Interface substitutions in a minibinder against a Campylobacterales ATP-binding protein

The starting design was a helical minibinder of 94 residues, set against a helical surface of an ATP-binding protein from Campylobacterales. The target sequence may represent a single domain of that protein. All structures and binding effects were model predictions, so experiments might show otherwise.

Target sequence: MFKRISSPVQSARITKMVLGIKDAFNDDKDPLNNACEALDLVVKFKKEHPQDFNELFEILKDLIQEYEQNPDEIKQNLKEILK

Starting design: SDKKKEKLVTKLISAAEAFKQSAEGGDEEEPAIAALTAEAITIFAKFLTGEISPEEFFEALFRIIKKMTPEQFDSVLKIAQKLFKKLKKKAKKQ

Binder helix 4 lay along a largely nonpolar strip of the target running from Leu32 through Leu39 and Val42 to Phe53 and Phe57, and made polar contacts with target Asn33 and Asp40. Helix 3 met target Ile64, Tyr67 and Glu68, while helices 1 and 2 reached target Pro31, Leu32 and Ala35. Each variant was made from, and compared with, the current lead, meaning the best binder design up to that point.

1. Computationally, the binder carrying P70E, F84D and K88F bound unfavorably compared with the starting design, which was retained. The variant could not be placed reliably on the target. Binder Phe84 had covered target Leu32, Ala35 and Leu39, Pro70 had rested on target Phe57, and Lys88 had hydrogen-bonded to target Asn33. Placing carboxylates against nonpolar surfaces and removing a hydrogen-bond donor were both plausible costs.

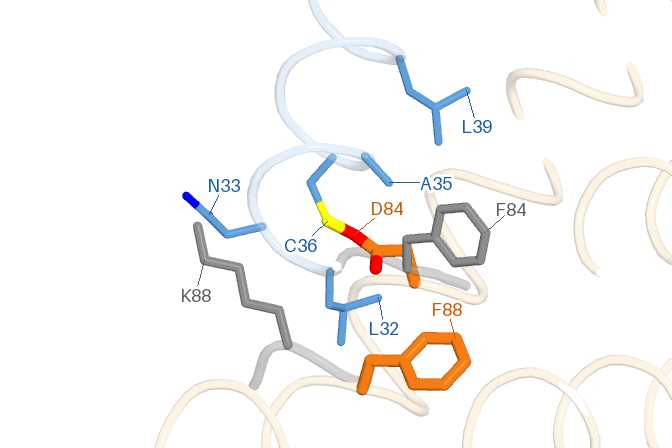
K88F and F84D beside target Leu32, Asn33, Ala35, Cys36 and Leu39, with old side chains in gray, new ones in orange and target residues in blue. These views use one predicted model apiece and draw its polar contacts as dashes; the text counts only contacts that most of the models share.

2. With K88R, the binder outperformed the starting design in the prediction and became the current lead. Like the lysine, Arg88 on binder helix 4 lay against target Leu32, Asn33 and Cys36 and hydrogen-bonded to Asn33. The broad guanidinium group may have fitted this partly polar site better, but the unchanged contacts did not explain the gain.

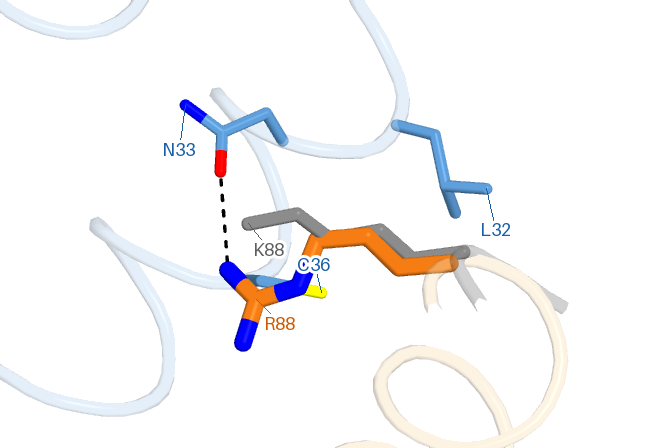
K88R beside target Leu32, Asn33 and Cys36.

3. F44D and L87Y left the design a weaker predicted binder, and both were dropped. No dependable binding geometry emerged. In the current lead, binder Phe44 touched target Ala35 and binder Leu87 touched target Leu32. Burying an aspartate beside alanine would cost it water without supplying a partner, although the tyrosine could also have contributed.

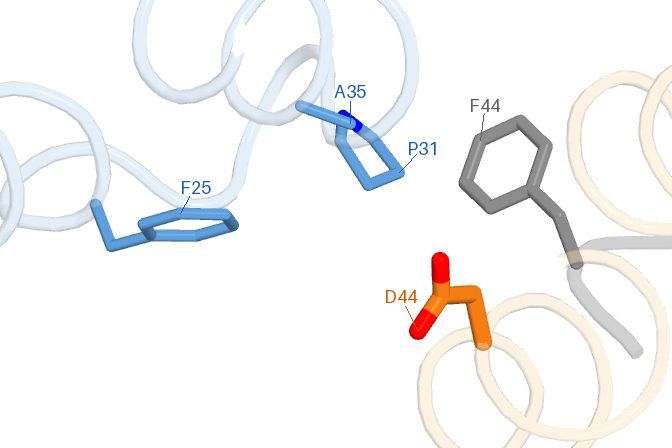
F44D with target Phe25, Pro31 and Ala35.

4. The P70V variant was predicted to bind more strongly and became the current lead. At the start of binder helix 4, proline had contacted only target Phe57, whereas valine also reached target Phe53 and Asn54. Contacts shifted elsewhere too, with binder Ile65 gaining target Ile64 and binder Phe62 losing target Leu60. Fuller coverage of the two target rings by a small, branched side chain was a likely reason for the improvement.

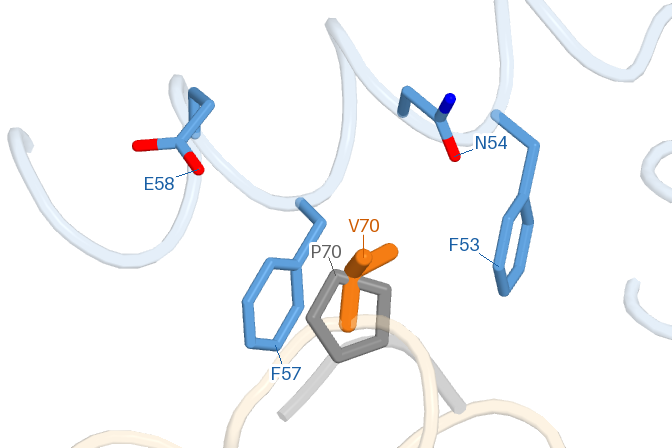
P70V near target Phe53, Asn54 and Phe57.

5. The modelled complex with the A23E, F58M and D74G variant was tighter than that of the current lead, and all three substitutions were carried forward. On binder helix 3, Phe58 had by then no consistent partner, while the flexible Met58 settled against target Tyr67 and Leu78. Binder Phe62 also gained contact with that tyrosine. Binder Gly74 gave up the aspartate's salt bridge to target Lys46, and position 23 had no stable contact in either form. The new packing may have outweighed the lost charge pair, but no substitution was tested alone.

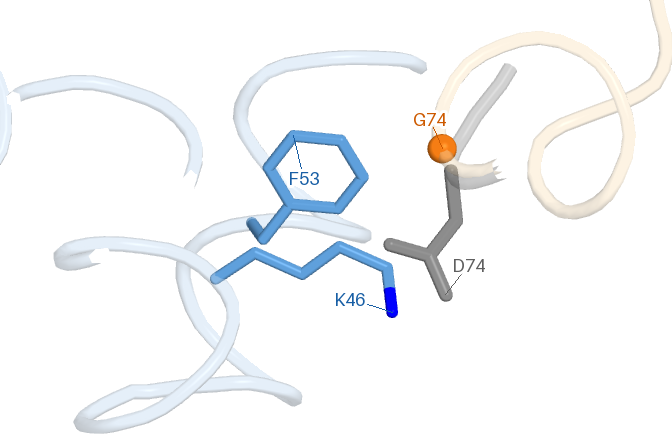
D74G beside target Lys46 and Phe53.

6. In the Q81R and R88K variant, predicted binding was about preserved, and the current lead was kept. Binder Arg81 replaced glutamine's hydrogen bond to target Asp40 with a salt bridge and stayed against target Leu39 and Val43. Binder Lys88 had the same partners as the arginine. Since variant 2 had favored arginine at 88, the two effects might have offset each other.

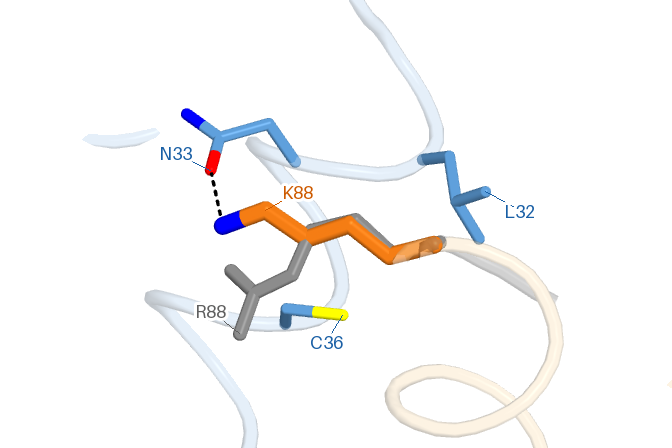
R88K with target Leu32, Asn33 and Cys36.

7. Computationally, the binder carrying M58R and Q81R bound less favorably than the current lead and was set aside. Binder Arg81 again paired with target Asp40, but Arg58 only grazed target Tyr67 and lost methionine's contact with target Leu78. As Q81R had been tolerated in variant 6, the likelier cause was the charged side chain at the nonpolar site facing position 58.

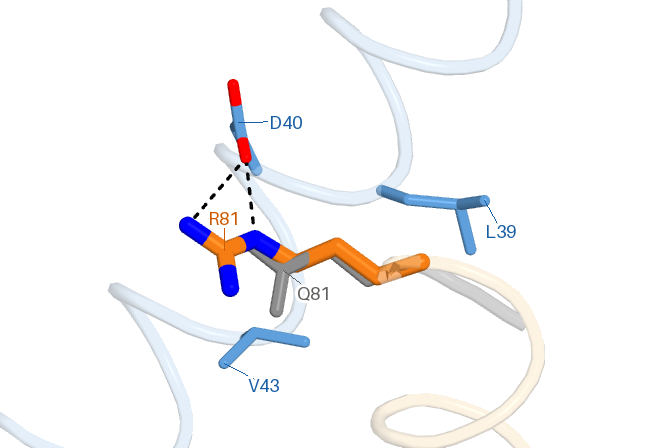
Q81R beside target Leu39, Asp40 and Val43.

8. With Q21K and F44Y, the binder outperformed the current lead in the model and replaced it. On binder helix 2, Tyr44 kept phenylalanine's contact with target Ala35, added target Phe25 and hydrogen-bonded to the backbone of target Pro31. Binder position 21 had no lasting contact before or after. This suggested, without isolating it, a benefit from a ring that could both pack and donate a hydrogen bond.

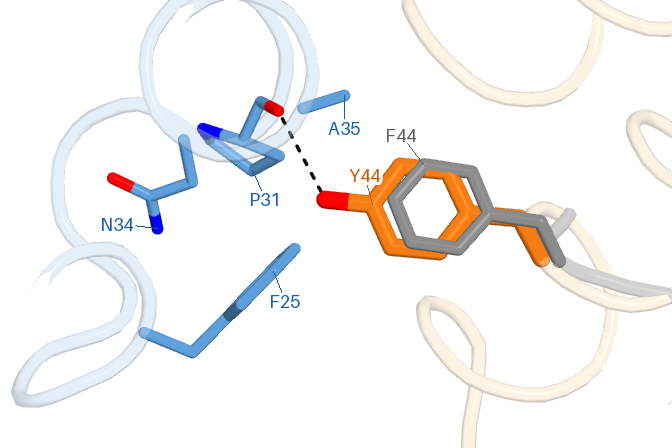
F44Y among target Phe25, Pro31, Asn34 and Ala35.

9. E59M and F84W left the design a far weaker predicted binder, and neither was kept. Binder Met59 lost glutamate's hydrogen bond to target Tyr67 and lay instead on target Ile74 and Leu78. Binder Met58 and Phe62 also came away from that tyrosine. Binder Trp84 added target Cys36 to phenylalanine's contacts but may have been too bulky, so either substitution could have caused the loss.

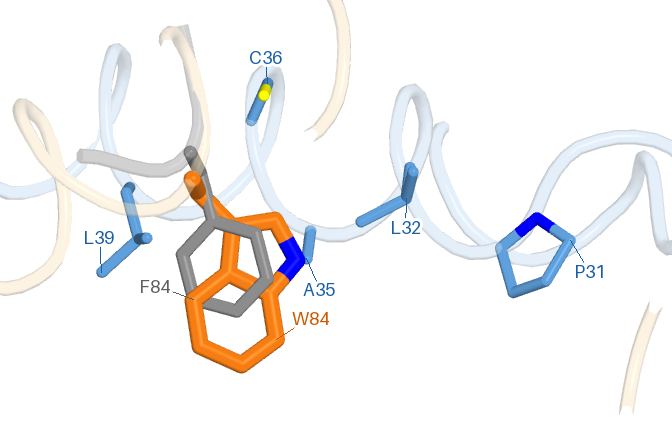
F84W near target Pro31, Leu32, Ala35, Cys36 and Leu39.

10. The F73N variant was expected to bind far less strongly and was discarded. Phe73 on binder helix 4 had nestled against target Phe53 and Phe57, and with asparagine the model found no convincing arrangement of the complex. A small polar amide is a poor match for two aromatic rings, and this single substitution pointed to Phe73 as a hydrophobic anchor.

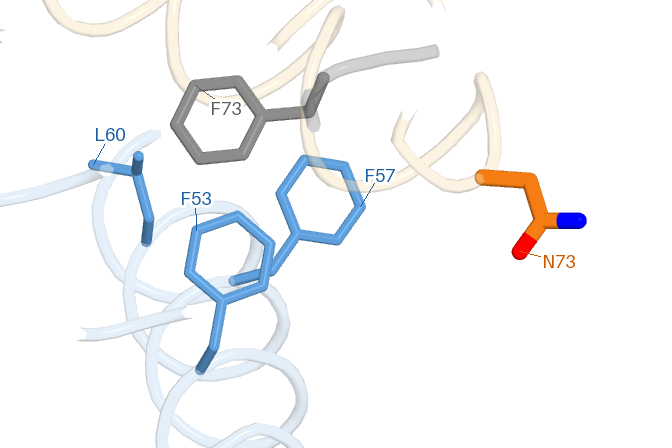
F73N, laid onto the earlier design's pose, with target Phe53, Phe57 and Leu60.

11. The computed complex with the F62Y, M68Q and K78R variant was less tight than that of the current lead, which stood. Binder Tyr62 kept target Ile64, but both it and binder Met58 lost target Tyr67. Binder loop residue 68 retained its backbone hydrogen bond to target Lys61, and residue 78 still only brushed target Val43. The added hydroxyl at 62 was therefore the main suspect, perhaps because it disturbed close nonpolar packing.

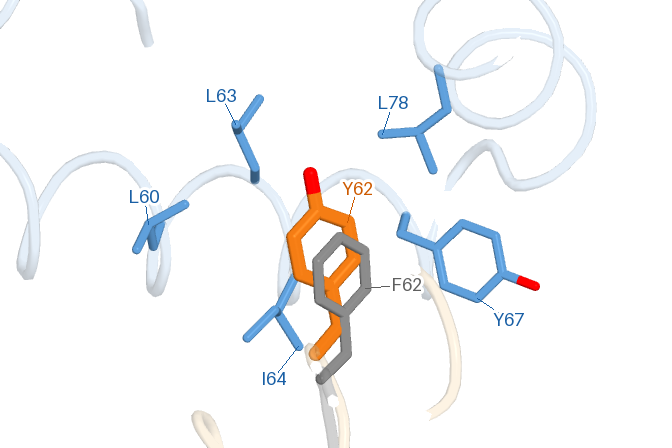
F62Y among target Leu60, Leu63, Ile64, Tyr67 and Leu78.

12. In the E59H, L77I and L87W variant, modelled binding was roughly unchanged, and the substitutions were not adopted. Binder His59 stayed against target Tyr67 without the hydrogen bond, Ile77 kept target Val42 but lost target Phe53, and Trp87 took over leucine's contact with target Leu32. The hydrogen bond from position 59 thus appeared dispensable when packing on the tyrosine survived.

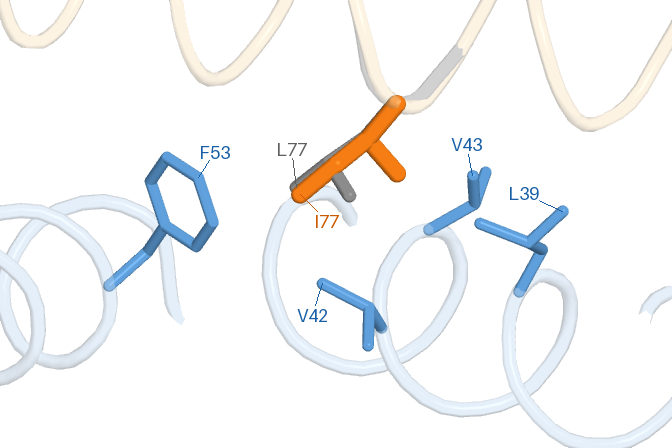
L77I beside target Leu39, Val42, Val43 and Phe53.

13. Computationally, the binder carrying V70F and F84W bound far less favorably than the current lead and was rejected. Binder Phe70 still met target Phe53, Asn54 and Phe57, and binder Trp84 still met target Leu32, Ala35 and Leu39, so the contacts did not account for the drop. Both substitutions added volume, however, and a second large loss involving Trp84 was consistent with crowding.

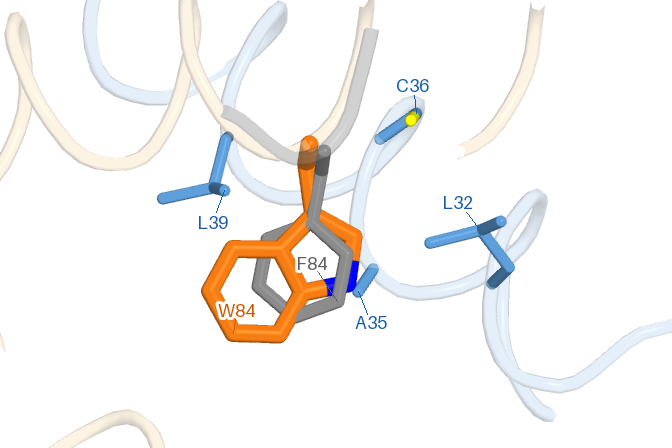
F84W with target Leu32, Ala35, Cys36 and Leu39.

14. With L8V and L87V, the binder was predicted to perform much like the current lead, which was retained. Both valines still reached target Leu32, although binder Val8 lost target Pro31. Binder Leu12 and Arg88 gained contact with that same leucine and may have compensated for the shorter side chains.

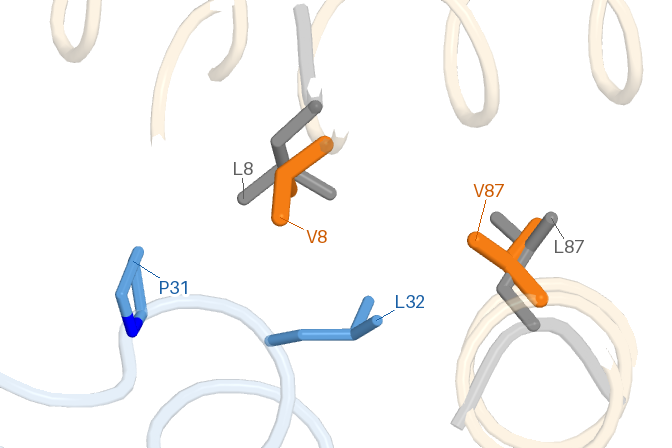
L8V and L87V beside target Pro31 and Leu32.

15. Y44V, F62V and K85H left the design a much weaker binder in the model and were dropped. Binder Val44 lost all of tyrosine's steady contacts, including the hydrogen bond to target Pro31, and Val62 kept target Ile64 but not Tyr67. Binder His85 touched target Cys36 and exchanged the salt bridge with target Asp40 for a hydrogen bond. Removing two rings and a charge pair probably loosened several regions at once.

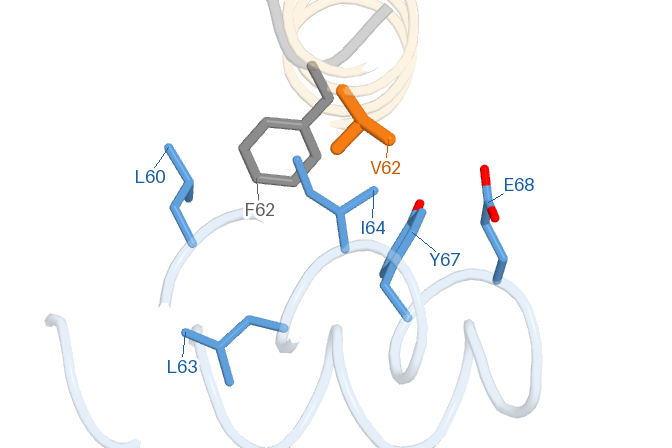
F62V among target Leu60, Leu63, Ile64, Tyr67 and Glu68.

16. The E55D and F84L variant was predicted to bind more strongly and became the current lead. Binder Asp55 remained against target Lys75 but lost glutamate's salt bridge, while Leu84 kept target Leu32 and Leu39 and released Ala35. Nearby, binder Tyr44 gained packing on target Pro31, and binder Arg88 regained target Leu32. The smaller leucine may have let its neighbors settle closer, although its effect was not separated from that of E55D.

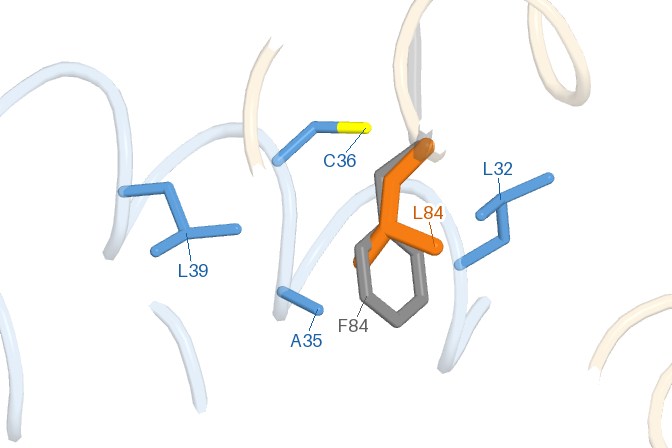
F84L beside target Leu32, Ala35, Cys36 and Leu39.

17. The modelled complex with the K5L and L77F variant was about as tight as that of the current lead, which stayed in place. Binder position 5 made no regular target contact with either residue. Binder Phe77 added target Leu39 to leucine's contacts with Val42 and Phe53, but binder Val70 lost target Phe53. The ring seemed to be accommodated without net benefit.

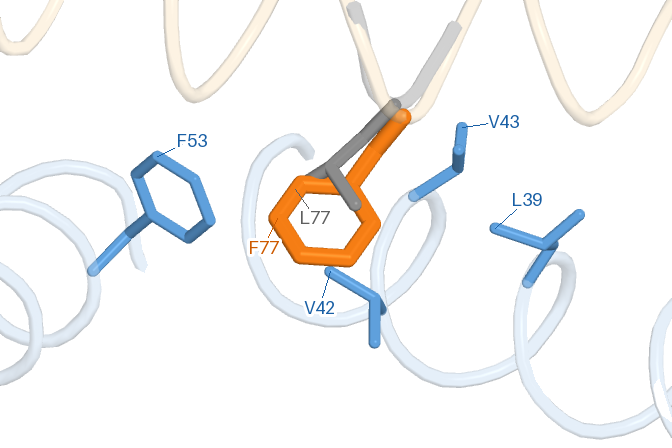
L77F near target Leu39, Val42, Val43 and Phe53.

18. In the L77F and L84S variant, predicted binding was diminished, and the current lead was kept. Binder Ser84 made only glancing contact with target Leu32, Cys36 and Leu39, and binder Tyr44 lost its packing on target Pro31. Binder Phe77 lay on target Leu39 and Val42 but missed Phe53. Because L77F had been tolerated in variant 17, serine was probably too small and polar to replace leucine.

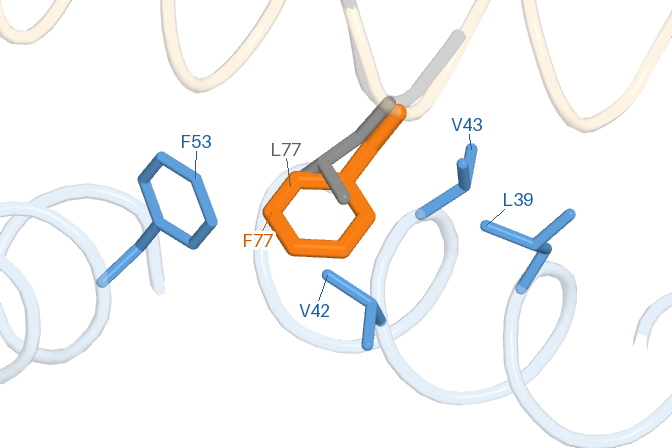
L77F with target Leu39, Val42, Val43 and Phe53.

Variant 16 was the best design overall, with a confidently modelled interface and far better predicted binding than the starting design. It carried Q21K, A23E, F44Y, E55D, F58M, P70V, D74G, F84L and K88R.

Final design: SDKKKEKLVTKLISAAEAFKKSEEGGDEEEPAIAALTAEAITIYAKFLTGEISPDEFMEALFRIIKKMTVEQFGSVLKIAQKLLKKLRKKAKKQ

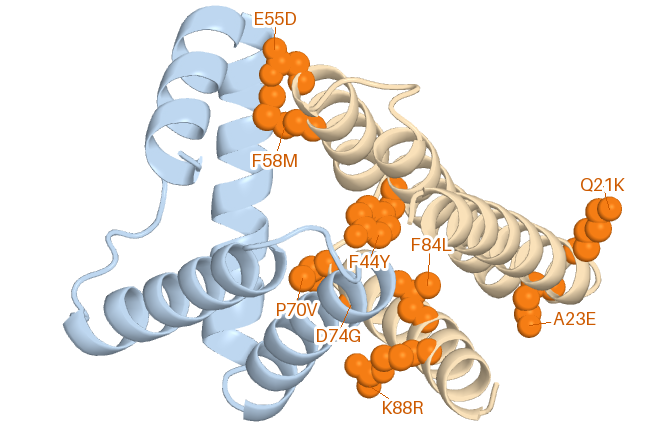
The whole final complex, with the target in pale blue, the binder in pale orange and side chains that differ from the start as orange spheres.

The predictions favored a binder with hydrophobic side chains of well-matched size along helix 4. Binder Phe73 and Val70 covered target Phe53 and Phe57, and a medium-sized leucine at binder position 84 appeared to suit target Leu32 and Leu39. On helix 3, the favored designs held binder Met58 and Phe62 against target Tyr67. On helix 2, they used Tyr44 to combine ring packing with a hydrogen bond to the backbone of target Pro31. At the polar margin, the predictions preferred arginine at binder position 88, beside target Asn33, while binder Gln81 and Lys85 supplied partners for target Asp40. Binder positions 8, 77 and 87 tolerated other nonpolar residues.

The predictions disfavored small polar or charged residues at the hydrophobic binder positions 44, 58, 73 and 84, as well as tryptophan at 84, valine in place of the rings at 44 and 62, and changes that drew helix 3 off target Tyr67. Of these, only the penalty at 73 came from a single substitution, and the rest were inferred from combinations. Close nonpolar fit seemed to matter more than added bulk or salt bridges, since predicted binding twice improved while a salt bridge was lost.